# Reshaping a nanobody against a helical DUF4404 protein

An asparagine, with a side-chain amide able to both donate and accept hydrogen bonds, sits among greasy and acidic neighbors on a helical surface of our target, a DUF4404 family protein from Methylothermaceae. The sequence may represent just one domain. Nothing here is measured in a lab: every structure and outcome is a computed prediction.

Target sequence: MSEESKRRLSEGLARLQAELENLEADEATRQRLGDLARRVERQLEAGGEESHDSLLKELEAELLRFEVEHPRLTAILNDIMVALANMGI

Starting nanobody (VHH): DVQLQASGGGSVQAGGSLRLSCVASQNISNVNVMGWYRQVPGSQRERVALIVGSRIDYAGSVEGRFTISRDNAKNSIYLQMNNLKPEDSAVYYCRALFSEYYWGQGTQVTVSS

The predicted pose of the binder on its target:
């Protein structure tokens, strides 16, 4: 698999985890995003069984939810989506 | 650097139609996030329509009347606006996320009763 795509995904994950530490949101939202971060991490570990399509759709849903309110989070989620898409090709 | 060039605005009577176009200076085939926003003077820009990957979202006030689409071969994003109302009058902007967000220049839509 592309080393560049894997690197970009790892960087996106780290940025997401850092953003979640400072995110002011209710517990359900933090848990949902935390679960998403763990799913991305499993993709990096080459043991993930989740399809890229399923994970991409969840990322799309979160992006729609936060696009206006959290532009930094939106950019991070988009970078993760791009990295996943490039790995799937 | 990416440029987005919006066009297609104009004046139309209520009930009429307009089609907005936004041409990108770079390939949009790998762009996941793109949309149309509008702004009246003194207000924040509001989201009108957004494509995120396979999903499309519309503001409730335009659902059923507006359709966003893309044509990757022409590096273009469109907004078909039907059954226009005076409250749709605004400056319309396209937006897309390449390596970062870029805004198009506005195109004025004016709907008279």
């Amino acid at each position: 698999m592309s080393e560049e795509s894997k690197r970009r995904l790892s960087e996106g994950l780290a940025r997401l985890q850092a953003e979640l530490e400072n995110l002011e949101a209710d517990e359900a939202t933090r848990q949902r995003l935390g679960d998403l971060a763990r799913r991305v991490e499993r993709q990096l570990e080459a043991g993930g069984e989740e399809s890229h399509d399923s994970l991409l759709k969840e990322l799309e849903a979160e992006l729609l939810r936060f696009e206006v309110e959290h532009p930094r989070l939106t950019a991070i989620l988009n970078d993760i989506m791009v990295a996943l898409a490039n790995m799937g090709i | 650097d990416v440029q987005l060039q919006a066009s297609g605005g104009g004046s139309v009577q209520a009930g009429g139609s307009l089609r907005l176009s936004c041409v990108a200076s770079q390939n949009i085939s790998n762009v996941n996030v793109m949309g149309w926003y509008r702004q009246v003077p003194g207000s924040q820009r509001e989201r009108v329509a957004l494509i995120v990957g396979s999903r499309i979202d519309y503001a409730g006030s335009v659902e059923g009347r507006f359709t966003i689409s893309r044509d990757n071969a022409k590096n273009s994003i469109y907004l078909q606006m039907n059954n226009l109302k005076p409250e749709d009058s605004a400056v319309y902007y396209c937006r897309a996320l390449f390596s970062e967000y870029y805004w198009g220049q506005g195109t004025q839509v004016t709907v008279s009763s």

Numbering runs sequentially along each chain, without an antibody scheme. Every substitution is in the binder, and each step is made on, and compared with, the best design so far, which I call the current lead.

## Step 1: V31S + N32F

V31S + N32F changes adjacent CDR1 residues. The starting design has no reliable pose, so neither old residue has contacts to describe. The predicted affinity conferred by the pair exceeds that of the starting design, and both substitutions are kept.

F32 lies against target N78, M81 and V82, and its backbone hydrogen-bonds to N78, while S31 only grazes N78. A phenyl ring suits a methionine and valine patch, so F32 is the likelier contributor, but this step cannot separate the two.

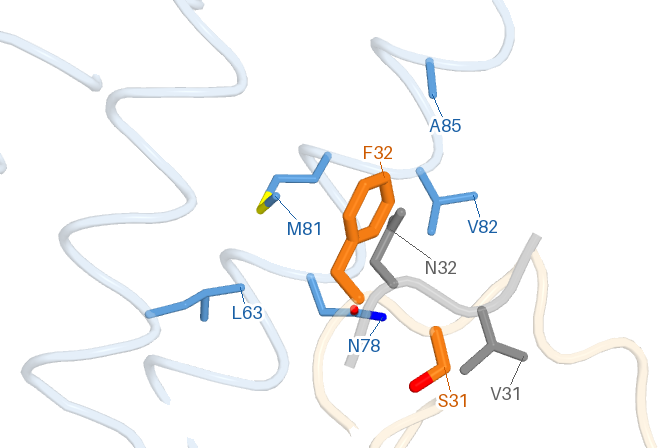
V31S + N32F near target N78, M81 and V82, with old side chains in gray, new ones in orange and target residues in blue. Throughout, dashed lines are the polar contacts of just the one model drawn; some don't hold up in repeat predictions, and the text doesn't count them.

## Step 2: F32L

F32L replaces the ring resting on target N78, M81 and V82 with a branched aliphatic group. Relative to the current lead, it is predicted to disfavor complex formation, so F32 stays.

L32 keeps the backbone hydrogen bond and still reaches M81 and V82, but no longer packs against N78. Binder N30 also loses its backbone bond to N78, and binder R55 leaves target A61. Hydrophobicity alone seems insufficient, and the ring's broad face probably matters.

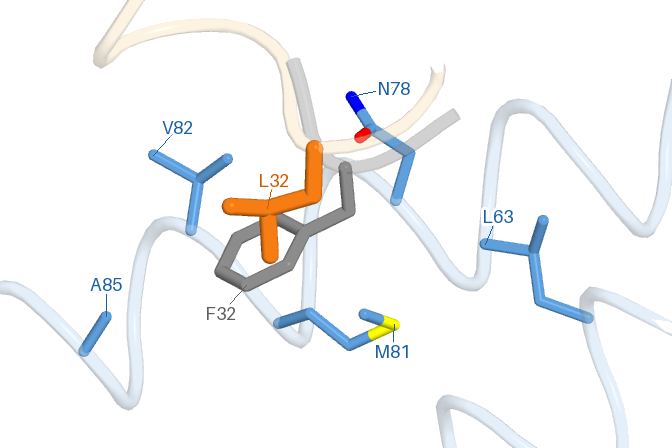
F32L beside target N78, M81 and V82.

## Step 3: G53H

G53H adds an imidazole in CDR2, where the glycine only brushes target E60. Introduced into this binder, it is a large setback for predicted binding and is dropped.

The variant has no dependable pose, so contacts cannot explain the loss. Perhaps the loop, as it sits in this lead, cannot easily accommodate a side chain.

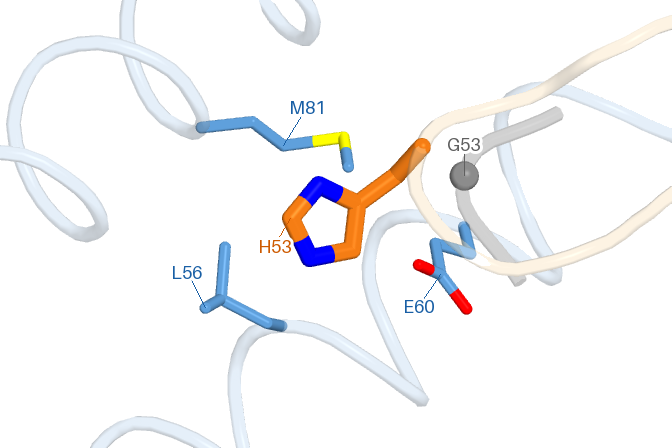
G53H with target L56, E60 and M81.

## Step 4: L50Y

L50Y enlarges a CDR2 leucine that rests against target E67. If it goes ahead, the current lead is expected to be by far the better binder, so L50 remains.

No convincing complex emerges. Leucine can cover the aliphatic stem of a glutamate without competing for its carboxylate, and the longer, stiffer tyrosine may simply not fit there.

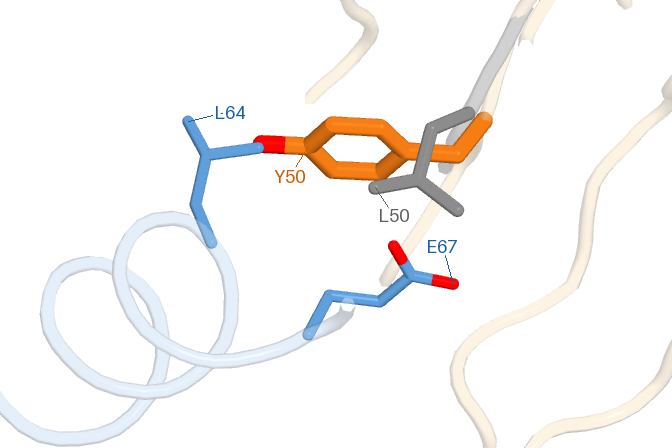
L50Y, overlaid on the earlier design's pose, near target L64 and E67.

## Step 5: G53E

G53E puts an acid at the glycine that skims target E60. Its computed effect on binding is strongly unfavorable, and it is discarded.

The model cannot place this variant with confidence. Repulsion from E60 is plausible, but histidine also fares badly in this lead, so charge is unlikely to be the whole story.

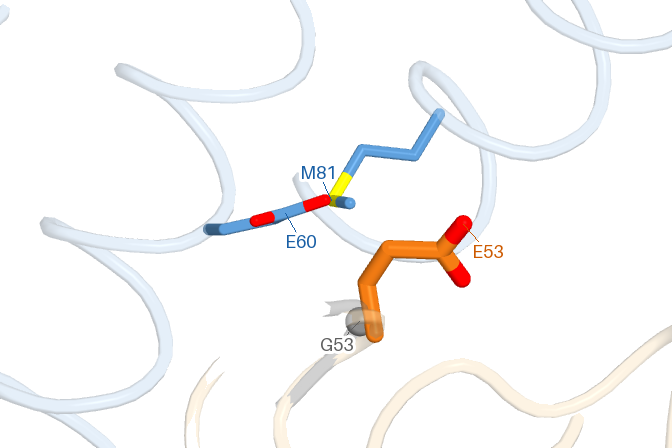
G53E alongside target E60 and M81.

## Step 6: V52N

Next is V52N, at a CDR2 valine nestled against target E60, L63 and L64. This binder is predicted to bind far more weakly than the current lead, which keeps its valine.

There is no trustworthy pose to inspect. Asparagine is close to valine in size, so polarity is the likely problem: an amide pressed against leucines gives up water and finds no hydrogen-bond partner in their side chains.

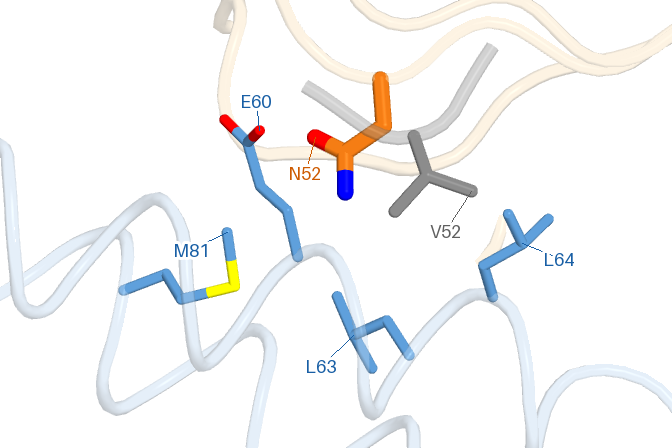
V52N, superposed on the earlier design's pose, with target E60, L63, L64 and M81.

## Step 7: L50Y + S54R

L50Y + S54R alters the leucine on target E67 and a CDR2 serine that hydrogen-bonds to target E60 through both backbone and side chain. The modelled affinity conferred by the pair trails that of the current lead, and neither is kept.

The pose is again unresolved. Arginine might look attractive near a glutamate, but it sacrifices serine's short-range hydroxyl. Since L50Y is harmful alone, S54R cannot be judged from this pair, even though the drop is smaller than in step 4.

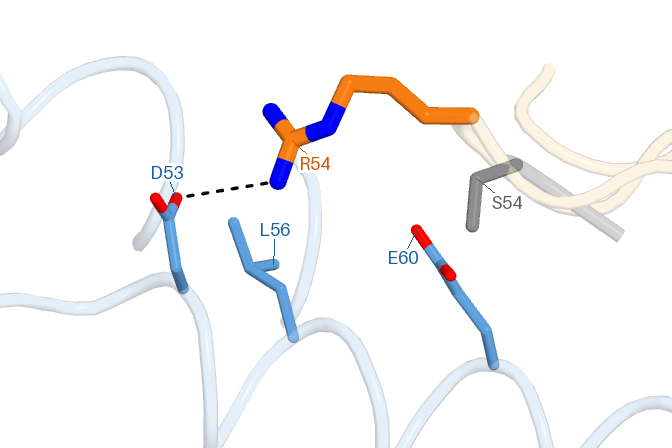
S54R near the target's D53, L56 and E60.

## Step 8: G53S

G53S makes a small addition to the glycine at the edge of target E60. Relative to the current lead, it seems in the model to disfavor complex formation, so G53 stays.

The loss is milder than with histidine or glutamate, though the pose is still uncertain. All three results would fit a loop with little room, or a need for glycine's flexibility, in this particular lead.

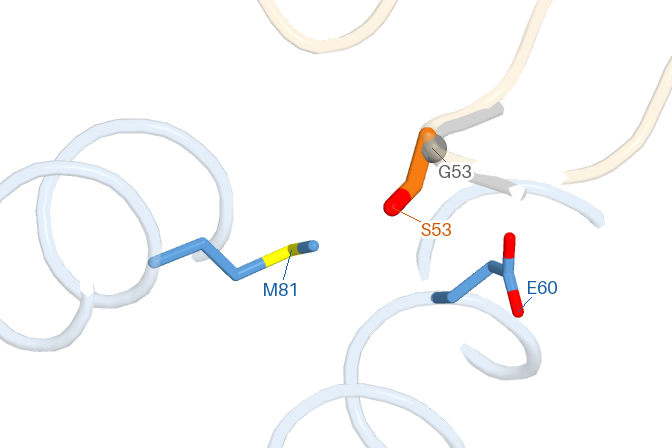
G53S next to target E60 and M81.

## Step 9: F98N

F98N changes a CDR3 residue whose backbone hydrogen-bonds to target N78. In this binder, it is a predicted setback for binding and is not retained.

No reliable pose results. Asparagine could in principle make the same backbone bond, so the contacts do not explain the loss. The ring may help shape CDR3.

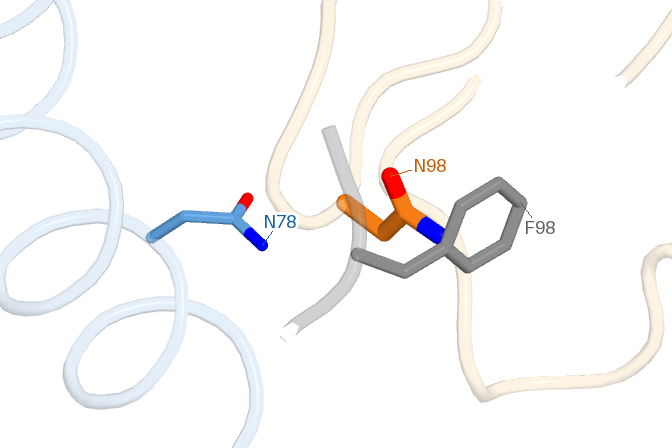
F98N beside target N78.

## Step 10: F32P + L50Y

F32P + L50Y replaces both the ring on target N78, M81 and V82 and the leucine on E67. If the pair goes ahead, the current lead is expected to remain much the better binder, so both are set aside.

The complex cannot be placed confidently. Proline removes the aromatic surface and the backbone NH, either of which could matter, but L50Y alone is enough to produce a large loss.

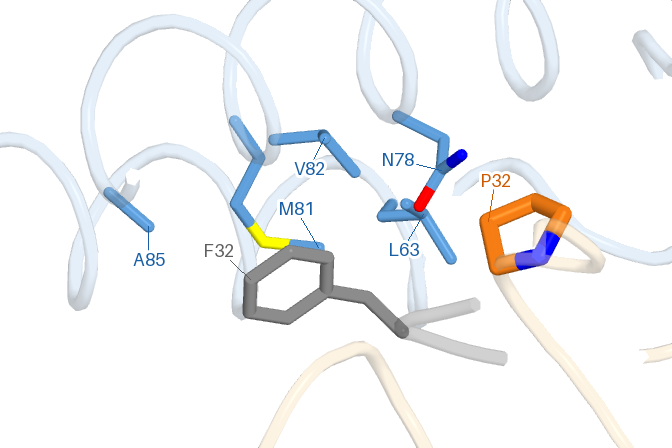
F32P with target N78, M81 and V82.

## Step 11: L97A

L97A trims a CDR3 leucine that leans on target T74, A75 and N78. Its predicted effect on binding is strongly favorable, and it joins V31S + N32F in the current lead.

A97 packs only against N78, but other binder residues gain ground: F32 reaches target A85, V33 meets T74, and R55 settles on L64. In exchange, V33 leaves L63, N30 loses its backbone bond to N78, and Y101 loses a bond to the E67 backbone.

My reading is that leucine acts as a spacer, and that removing its bulk lets the surrounding loops seat better. A residue can make contacts and still be in the way.

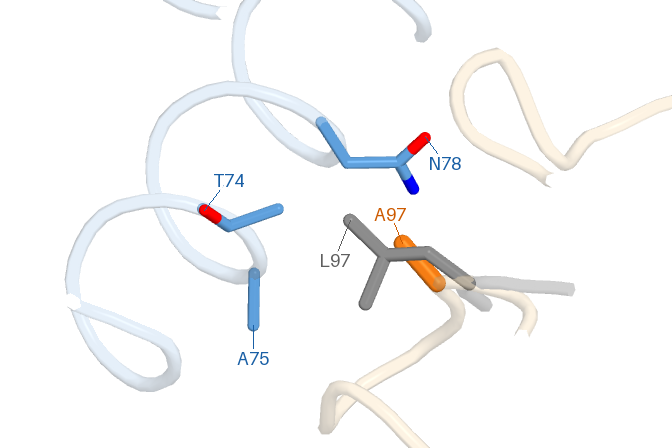
L97A against target T74, A75 and N78.

## Step 12: L50Y

L50Y is now tested with A97 present, while L50 still rests on target E67. This binder is computed to bind far more weakly than the current lead, so leucine stays.

As before, no credible pose appears. A large loss in both backgrounds suggests a local problem with tyrosine that trimming CDR3 does not relieve.

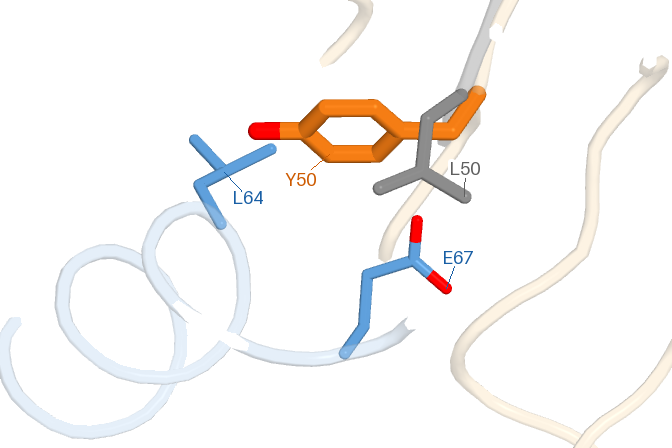
L50Y, laid over the earlier design's pose, beside target L64 and E67.

## Step 13: S99G

S99G removes the side chain of a CDR3 serine that makes only glancing contact with target R15, A75 and D79. The expected affinity falls far below that of the current lead, and S99 is retained.

The variant lacks a settled pose, and such faint contacts hardly account for the drop. Glycine may leave this short loop too floppy.

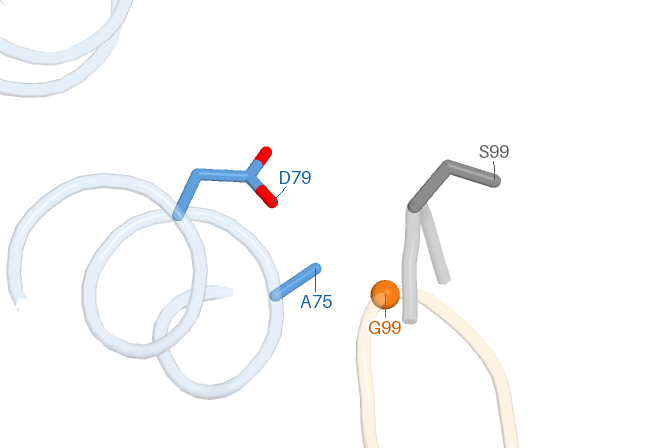
S99G near target A75 and D79.

## Step 14: Y101N

Y101N shortens a CDR3 tyrosine that hydrogen-bonds to target E67 and lies across E67, P71 and T74. Relative to the current lead, it is predicted to disfavor complex formation and is not adopted.

N101 hydrogen-bonds to the backbone of target P71, and binder S99 gains a bond to D79, while R55 loses contact with A61. The new polar contacts apparently cannot replace a ring that both covers the surface and carries a hydroxyl out to E67.

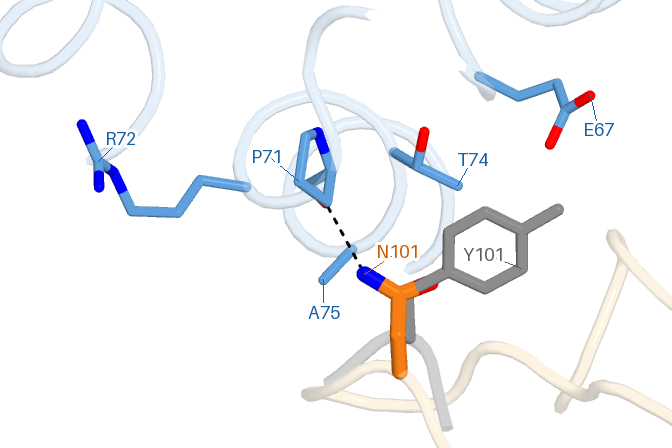
Y101N among target E67, P71 and T74.

## Step 15: G53H

G53H is tested in the lead carrying A97, where the glycine still only brushes target E60. Introduced into this binder, it is a predicted improvement for binding and is carried forward.

H53 packs against target L56 and E60 and hydrogen-bonds to E60, a good use of a flat ring that can also donate a hydrogen bond. In CDR1, N30 recovers its backbone bond to N78, and V33 gains both packing and a backbone bond there.

This same substitution causes a large loss in step 3, and the only sequence difference is L97A. The adjusted seating probably makes histidine usable, so a result in one background need not hold in another.

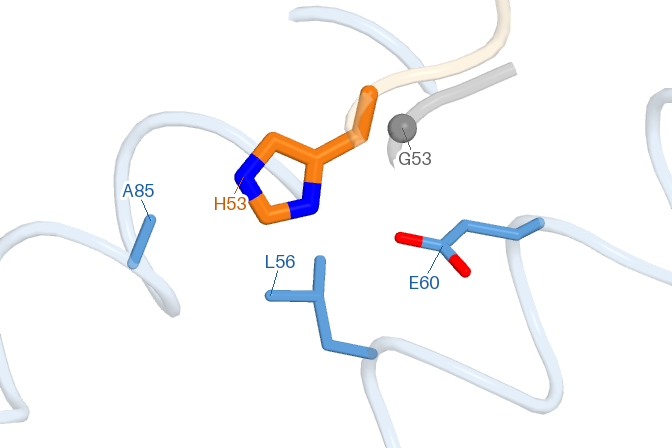
G53H with target L56 and E60.

## Step 16: V52N + F98I

V52N + F98I changes the valine now packed against target E60, L63, L64 and M81, along with a phenylalanine that by now only grazes A75, N78 and D79. If the pair goes ahead, the current lead is predicted to be the far better binder, so neither is kept.

No firm pose emerges. V52N is damaging alone in step 6 and could explain this too, which leaves the effect of F98I unknown.

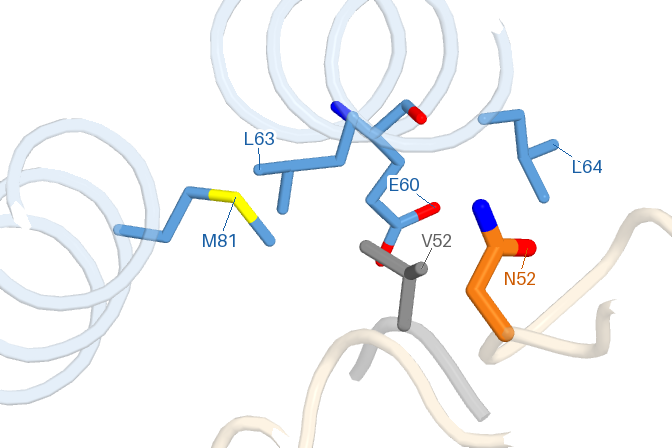
V52N near target E60, L63, L64 and M81.

## Step 17: Y101R

Y101R puts a positive charge in place of the tyrosine that bonds to target E67 and also covers P71 and T74. Its modelled effect on binding is strongly unfavorable, and Y101 stays.

The pose shifts, R101 finds no stable contact with the target, and binder V33 stops packing against N78. No lasting salt bridge to E67 appears. Together with Y101N, this suggests that the ring's shape matters more than polar or charged groups alone.

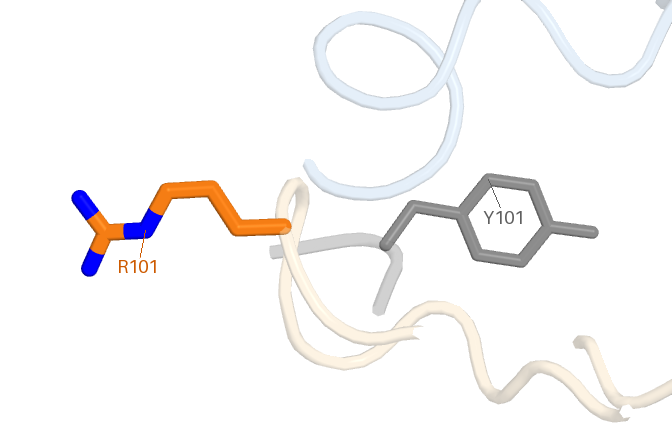
Y101R, with the old binder laid onto the new pose and no target residue close enough to draw.

## Step 18: F98R + Y101L

F98R + Y101L replaces two CDR3 aromatics, one lightly touching target A75, N78 and D79, the other spanning E67, P71 and T74. This binder is expected to bind far more weakly than the current lead, and both substitutions are dropped.

Without a reliable pose or either substitution tested alone, the loss cannot be apportioned. It does agree with the earlier losses on replacing each ring.

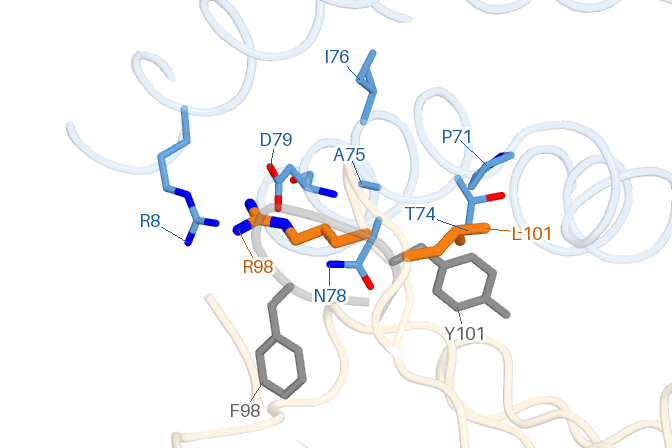
F98R + Y101L, overlaid on the earlier design's pose, near target P71, T74, A75, N78 and D79.

## The final design

The best design overall carries V31S + N32F + G53H + L97A. It has a confidently modelled interface and is predicted to bind far better than the starting nanobody.

Final sequence: DVQLQASGGGSVQAGGSLRLSCVASQNISNSFVMGWYRQVPGSQRERVALIVHSRIDYAGSVEGRFTISRDNAKNSIYLQMNNLKPEDSAVYYCRAAFSEYYWGQGTQVTVSS

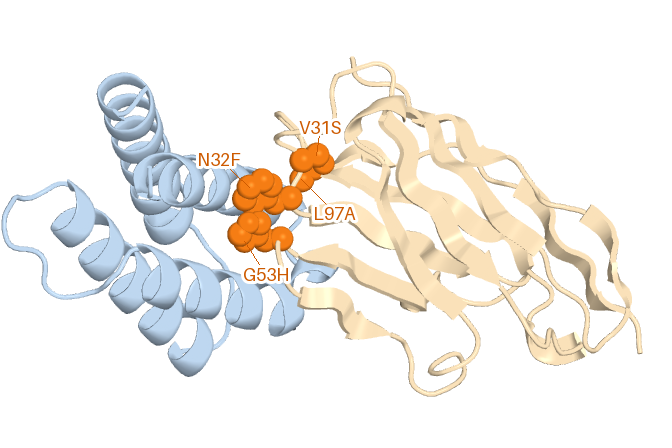
The whole final complex, with the target pale blue, the binder pale orange and side chains that differ from the start as orange spheres.

## What this target wants from a binder

The predictions favor a CDR1 that wraps target N78, with backbone hydrogen bonds from binder N30, F32 and V33, and an aromatic ring at 32 covering M81, V82 and A85. Next to N78, binder position 97 does much better as alanine than as leucine.

In CDR2, they favor a compact hydrophobe at 52 against target L63, L64 and M81, and hydrogen-bond donors around E60. These come from S54 and, once A97 is in place, H53, with R55 packing alongside.

Target E67 is surrounded by binder L50, the Y101 ring and hydroxyl, a hydrogen bond from framework Y37 and a salt bridge from framework R47. Those framework residues are untested, so only the modelled structure supports their role.

The predictions argue against tyrosine at 50, asparagine at 52, and replacing the rings at 32 or 101. They also favor leaving F98 and S99 alone despite their sparse contacts. Although the site is acidic, none of the variants with an added arginine improves predicted binding, and close fit appears to be the better guide.